# Mutating a nanobody against a Providencia fimbrial biogenesis chaperone

The target is a fimbrial biogenesis chaperone from Providencia.

Target sequence: MKKIFFSICICLFSISNISQASGISVGGTRFVYEENKREIDIPIFNSDKEKPFLIQSWVSPFNGEGKAPFIATPPLFRIEPDTNGSARISYIGEPINSNEEKIYLLNIKSIPPKNNSIENELQIIINSQFKLFFKVERY

Starting nanobody, numbered sequentially along the chain: QVQLVESGGGLVQAGGSLRLSCAASGSISSFKEMGWYRQAPGKQRELVAAIASSGYINYADSVKGRFTLSRDNAKNTVYLQMNSLKPEDTAVYYCNVWTLLDYWGQGTQVTVSS

Predicted starting complex, target first:
Amino acid sequence: MKKIFFSICICLFSISNISQASGISVGGTRFVYEENKREIDIPIFNSDKEKPFLIQSWVSPFNGEGKAPFIATPPLFRIEPDTNGSARISYIGEPINSNEEKIYLLNIKSIPPKNNSIENELQIIINSQFKLFFKVERY
Amino acid sequence: QVQLVESGGGLVQAGGSLRLSCAASGSISSFKEMGWYRQAPGKQRELVAAIASSGYINYADSVKGRFTLSRDNAKNTVYLQMNSLKPEDTAVYYCNVWTLLDYWGQGTQVTVSS
């Protein structure tokens, strides 16, 4: 019983920490966009000592279909090994006339290079999704 | 595979102009990102200008308004028009094309004298 419990605990910890297999991490687990802001910055970190990554960013509706009223700038960029970058998210929709908050999905896709000396190298592409809360401030 | 050959570098006075060219010797139709990076002595390589397959062009803040990235898909060539050059633009300029592989040119020297 003790040995089985210890094994289960180790597996649970490993599962909890595995969301970043690529060395790319995003500086937050949920993001808030306040209506009076021109933009928000999404910090992105490359902790891989050797590999650069291409980062693709976009905002989608919470139910995953259609277009969200946001633009990510730049929509695609390179992050060098052991460096940081950011994506800027800007609201481009109609002015808000209600106190209703909305939820969107922020997508951060990390694309590694393929090694040119290994034709059958496994390429792992990770698309991370985060809740983006559009907050209307009234009083 | 893809080989990248830069040309157009050289010595120029401050305020002058240069046009860099990068010719690719293989298919780059599947590119995700391509453009120019530069490295000055003792510094890390930095973005100058890159175009995504979507057509979006990302410029470094230090070159916005002075440099223009363009491409000629028929000739498999990417260009960097550099205007109002400053001594701090002195560097080796590298062409980069990211398809599935990350291709780099050998670099071309740009030297801007005061």

All structures here are computed, and every effect on binding is an estimate that has not been tested experimentally.

## Step 1: Asp102 to Arg

The binder's Asp102, in CDR3, forms a salt bridge with target Arg78. Introduced into the starting sequence, Asp102 to Arg produces a large loss in predicted binding. The nanobody can no longer be placed reliably on the target, plausibly because an attractive pair has become two positive charges. The starting design remains the parent sequence.

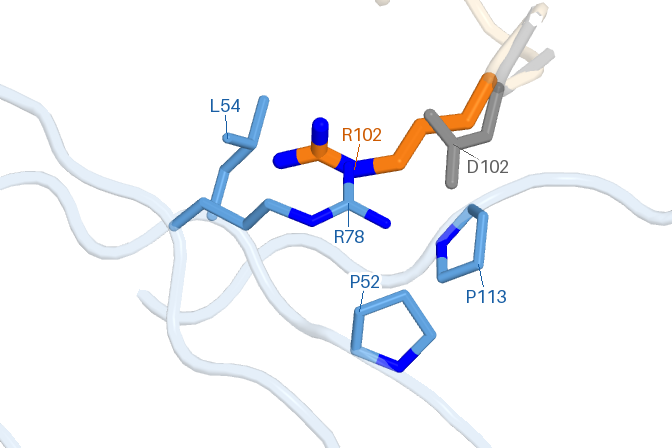
Asp102 to Arg is overlaid on the parent pose, with the old side chain gray, the new one orange, and target Pro52, Leu54, Arg78 and Pro113 blue. In every panel, a dashed line is a polar contact in that particular model; the text counts only contacts that most of the models share.

## Step 2: Ala52 to Leu and Asp102 to Ile

Binder Ala52, in CDR2, rests against target Leu76, while Asp102 pairs with target Arg78. The computed consequence of changing them to Leu and Ile is greatly weakened binding. No trustworthy complex emerges. The missing carboxylate is a likely cause, but extra bulk at position 52 could also contribute. Neither mutation is kept.

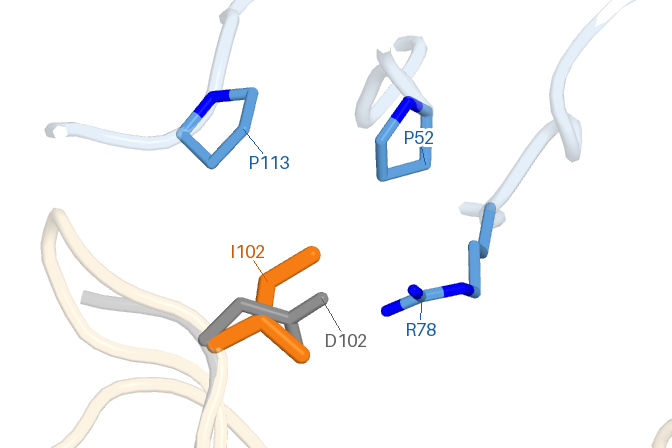
Asp102 to Ile is overlaid on the parent pose near target Pro52, Arg78 and Pro113.

## Step 3: Leu100 to Glu

In CDR3, Leu100 makes a backbone-to-backbone hydrogen bond with target Lys114. The call for Leu100 to Glu is that predicted binding is up. Glu100 keeps the hydrogen bond and also lies against Lys114. An acid may suit this positively charged neighbor, although no salt bridge appears in this model. The variant becomes the parent sequence.

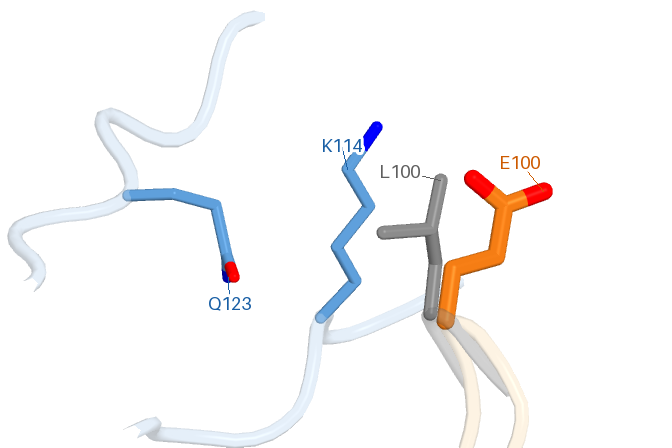
Leu100 to Glu is shown with target Lys114 and Gln123.

## Step 4: Tyr56 to Phe

Tyr56, in CDR2, lies across target Thr73, Pro74 and Pro75. When Tyr56 to Phe is introduced into the parent sequence, modeled binding is left essentially unchanged. Phe touches the same three residues, suggesting that the ring does the work and the hydroxyl adds little. Tyr56 stays.

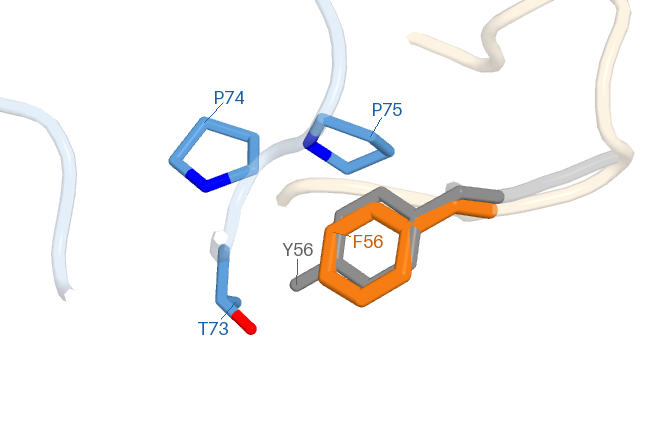
Tyr56 to Phe is shown against target Thr73, Pro74 and Pro75.

## Step 5: Asp102 to Tyr

This mutation puts a neutral aromatic in place of the binder's charge partner for target Arg78. Under Asp102 to Tyr, predicted affinity goes down sharply, and the binding mode becomes uncertain. Aromatic rings can stack on arginine, but that seems no substitute for the salt bridge here. Asp102 is retained.

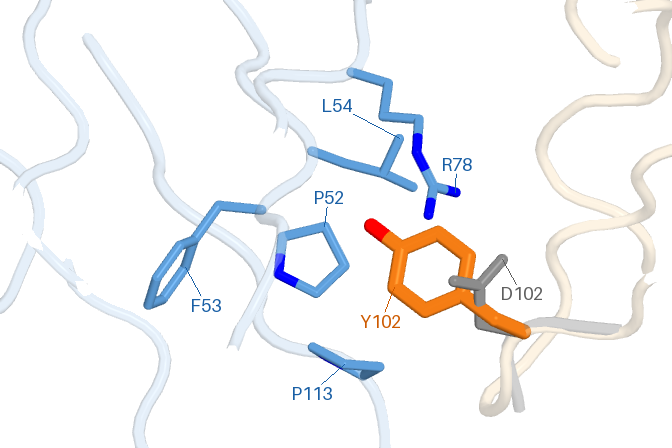
Asp102 to Tyr is overlaid on the parent pose among target Pro52, Phe53, Leu54, Arg78 and Pro113.

## Step 6: Lys32 to Pro

Lys32, in CDR1, leans on target Leu54. Introduced into the parent sequence, Lys32 to Pro produces a large loss in computed binding. There is no dependable complex from which to read contacts. Proline restricts the backbone and lacks an amide hydrogen, so it may distort the loop. The mutation is dropped.

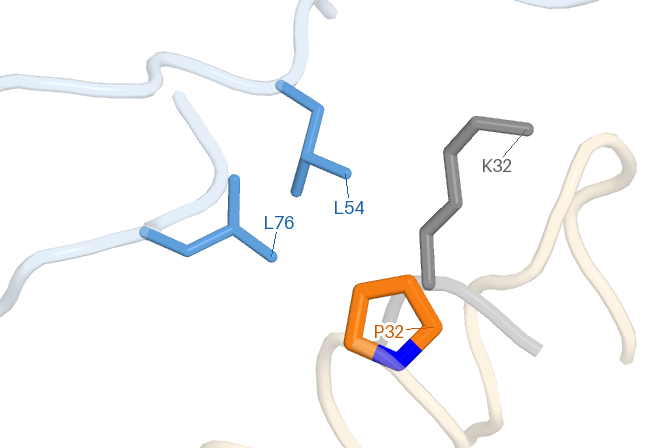
Lys32 to Pro is shown with target Leu54 and Leu76.

## Step 7: Tyr56 to Ser and Asn58 to Leu

In CDR2, Tyr56 covers target Thr73 through Pro75, and Asn58 touches target Pro74. The predicted consequence of replacing them with Ser and Leu is much weaker binding, with no well-defined placement of the nanobody. Serine is probably too small to cover the prolines as a ring does, though its effect cannot be separated from that of Leu58. The parent sequence stands.

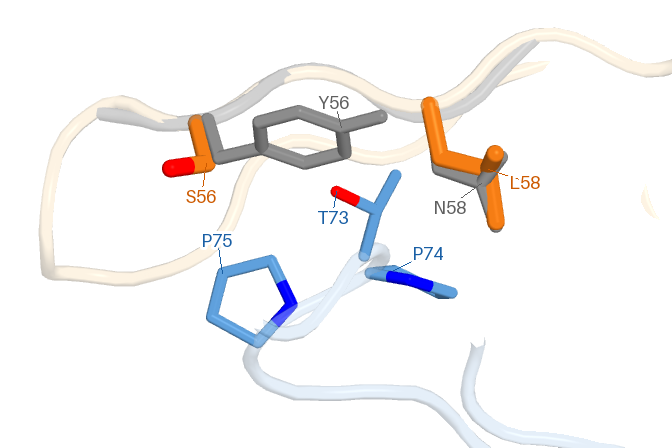
Tyr56 to Ser and Asn58 to Leu are shown beside target Thr73, Pro74 and Pro75.

## Step 8: Lys32 to Leu and Ala52 to Asp

Each of these binder residues meets a target leucine: Lys32 contacts Leu54, and Ala52 contacts Leu76. For Leu32 and Asp52 together, the call is that modeled binding is up. Both keep the same partners, so the contacts alone do not explain the gain. Leucine may be a better nonpolar match for Leu54 than lysine, but this step isolates neither mutation. Both enter the parent sequence.

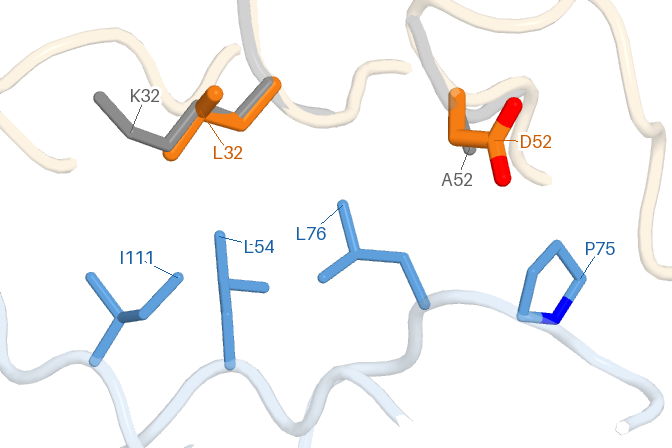
Lys32 to Leu and Ala52 to Asp are shown with target Leu54, Pro75, Leu76 and Ile111.

## Step 9: Leu101 to Tyr

Leu101, in CDR3, sits against Lys114 and Asn116 in a target loop. When Leu101 to Tyr is introduced, predicted binding is improved. Tyr101 contacts the same two residues. Its ring may offer the lysine a broader surface, and its hydroxyl may suit this polar loop. Tyr101 is carried forward.

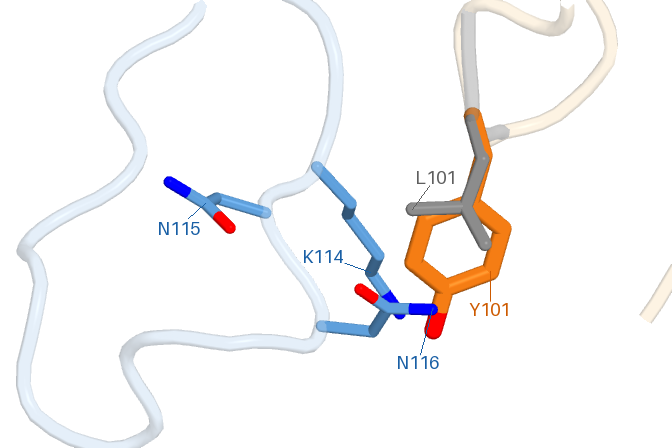
Leu101 to Tyr is shown beside target Lys114, Asn115 and Asn116.

## Step 10: Tyr56 to Asn and Asp102 to Gly

This pair removes both the binder's ring over target Thr73 through Pro75 and its acid facing target Arg78. Under the two mutations, expected affinity goes down steeply, and the model finds no convincing way to dock. Either loss could be responsible, and glycine may also loosen CDR3. Neither change is kept.

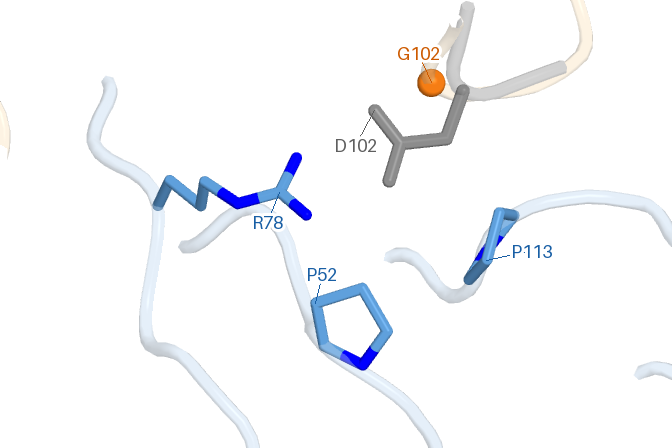
Asp102 to Gly is overlaid on the parent pose near target Pro52, Arg78 and Pro113.

## Step 11: Asp52 to Ala

Binder Asp52 touches target Leu76, and this mutation restores the original alanine. Introduced into the parent sequence, Asp52 to Ala produces essentially no net change in predicted binding. Alanine still reaches Leu76. The acid therefore seems dispensable, which points to Leu32 as the likelier source of the gain in step 8. The parent sequence keeps Asp52.

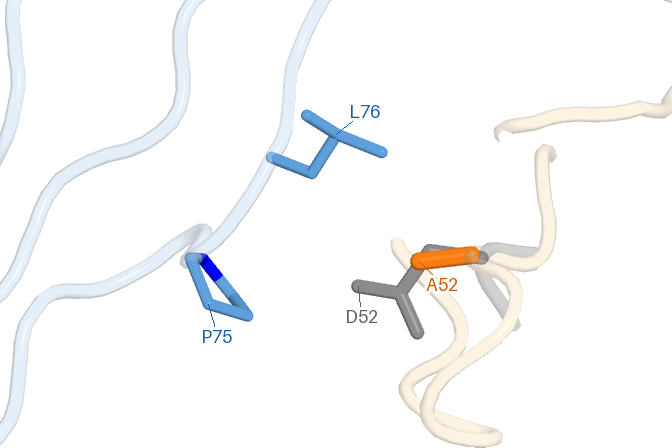
Asp52 to Ala is shown with target Pro75 and Leu76.

## Step 12: Glu33 to Leu

Glu33, in CDR1, holds a charged side chain against target Leu54. The computed consequence of Glu33 to Leu is strengthened binding. Leu33 keeps that contact and adds target Phe77 and Arg78. A nonpolar side chain probably fits this strand surface better and avoids the cost of partly burying a carboxylate. Leu33 joins the parent sequence.

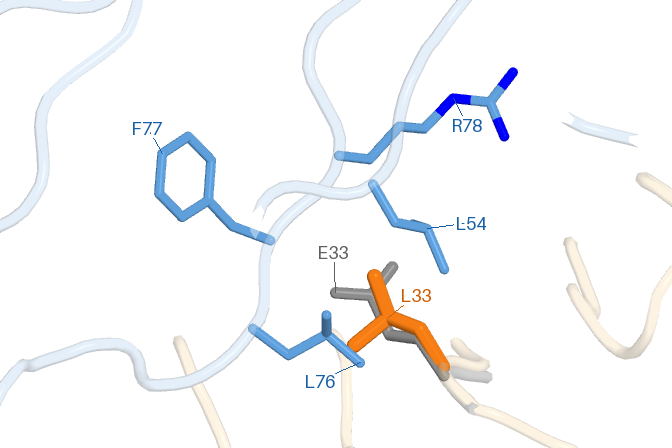
Glu33 to Leu is shown among target Leu54, Leu76, Phe77 and Arg78.

## Step 13: Asp102 to Trp

Binder Asp102 still forms its salt bridge with target Arg78. The call for Asp102 to Trp is that predicted binding is far down, with no reliable arrangement of the two chains. The indole has no charge and may crowd the site, and the gains made elsewhere apparently cannot compensate. Asp102 stays.

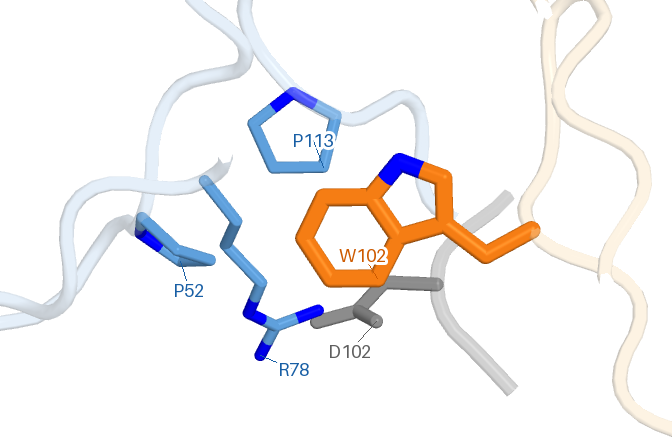
Asp102 to Trp is overlaid on the parent pose near target Pro52, Arg78 and Pro113.

## Step 14: Glu100 to Gln

In the model of the current parent sequence, Glu100 has a salt bridge to target Lys114, besides its packing and backbone hydrogen bond. When Glu100 to Gln is introduced, computed binding is left about the same. Gln loses the salt bridge but keeps the other two interactions. The benefit over leucine may thus owe more to how a long polar side chain lies along Lys114 than to charge. Glu100 is retained.

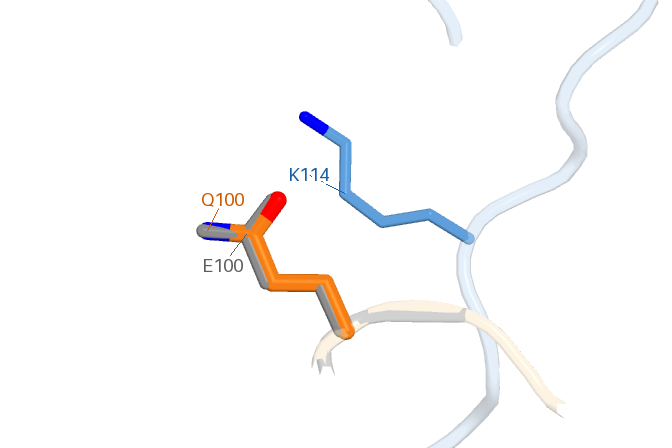
Glu100 to Gln is shown with target Lys114.

## Step 15: Tyr56 to Phe

Binder Tyr56 still spans target Thr73, Pro74 and Pro75, now in a parent sequence altered in all three CDRs. Under Tyr56 to Phe, predicted affinity holds steady. All three contacts persist, again suggesting that either ring serves. Tyr56 remains.

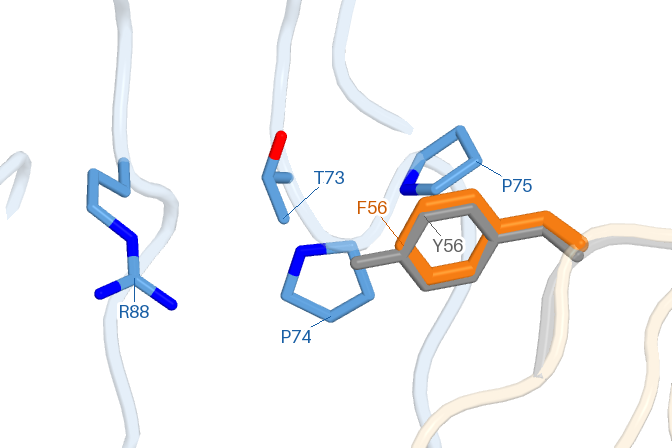
Tyr56 to Phe is shown with target Thr73, Pro74, Pro75 and Arg88.

## The resulting design

The best design combines Lys32 to Leu, Glu33 to Leu, Ala52 to Asp, Leu100 to Glu and Leu101 to Tyr. It is predicted to bind far better than the starting nanobody, and its interface is modeled with confidence.

Final sequence: QVQLVESGGGLVQAGGSLRLSCAASGSISSFLLMGWYRQAPGKQRELVAAIDSSGYINYADSVKGRFTLSRDNAKNTVYLQMNSLKPEDTAVYYCNVWTEYDYWGQGTQVTVSS

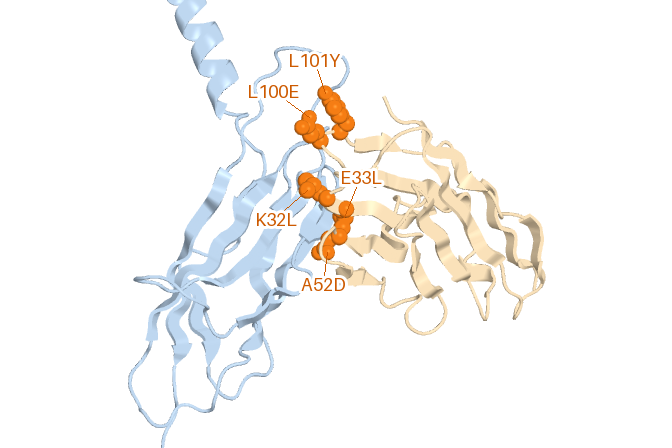
The whole final complex has the target in pale blue and the binder in pale orange, with side chains that differ from the start as orange spheres.

## What this target wants from a binder

The predictions most consistently favor Asp at binder position 102, opposite target Arg78. Arg, Tyr and Trp each cause a large computed loss alone, as do Ile and Gly in double mutants. No other acid is tested, so the roles of charge and size are not fully separated.

Around target Leu54, the models favor nonpolar side chains: leucine at binder position 33, and probably at 32. Over target Thr73 through Pro75, position 56 accepts either Tyr or Phe. Along the target loop from Lys114 to Asn116, they favor Glu or Gln at 100 and Tyr at 101, which also touches Asn115 in the final complex. Binder position 52 tolerates Ala or Asp.

The rest of the modeled interface is never mutated, so its preferences are unknown. Binder Trp98 contacts target Pro52, Phe53, Leu54, Arg78, Pro112 and Pro113. Framework Tyr37 and Trp104 lie against Arg78, and framework Arg45 forms a salt bridge with target Glu80 despite sitting near the like charge of Arg78.

The predictions argue against removing the acid at 102, placing proline at 32, and the paired changes that trade the ring at 56 for a small polar side chain.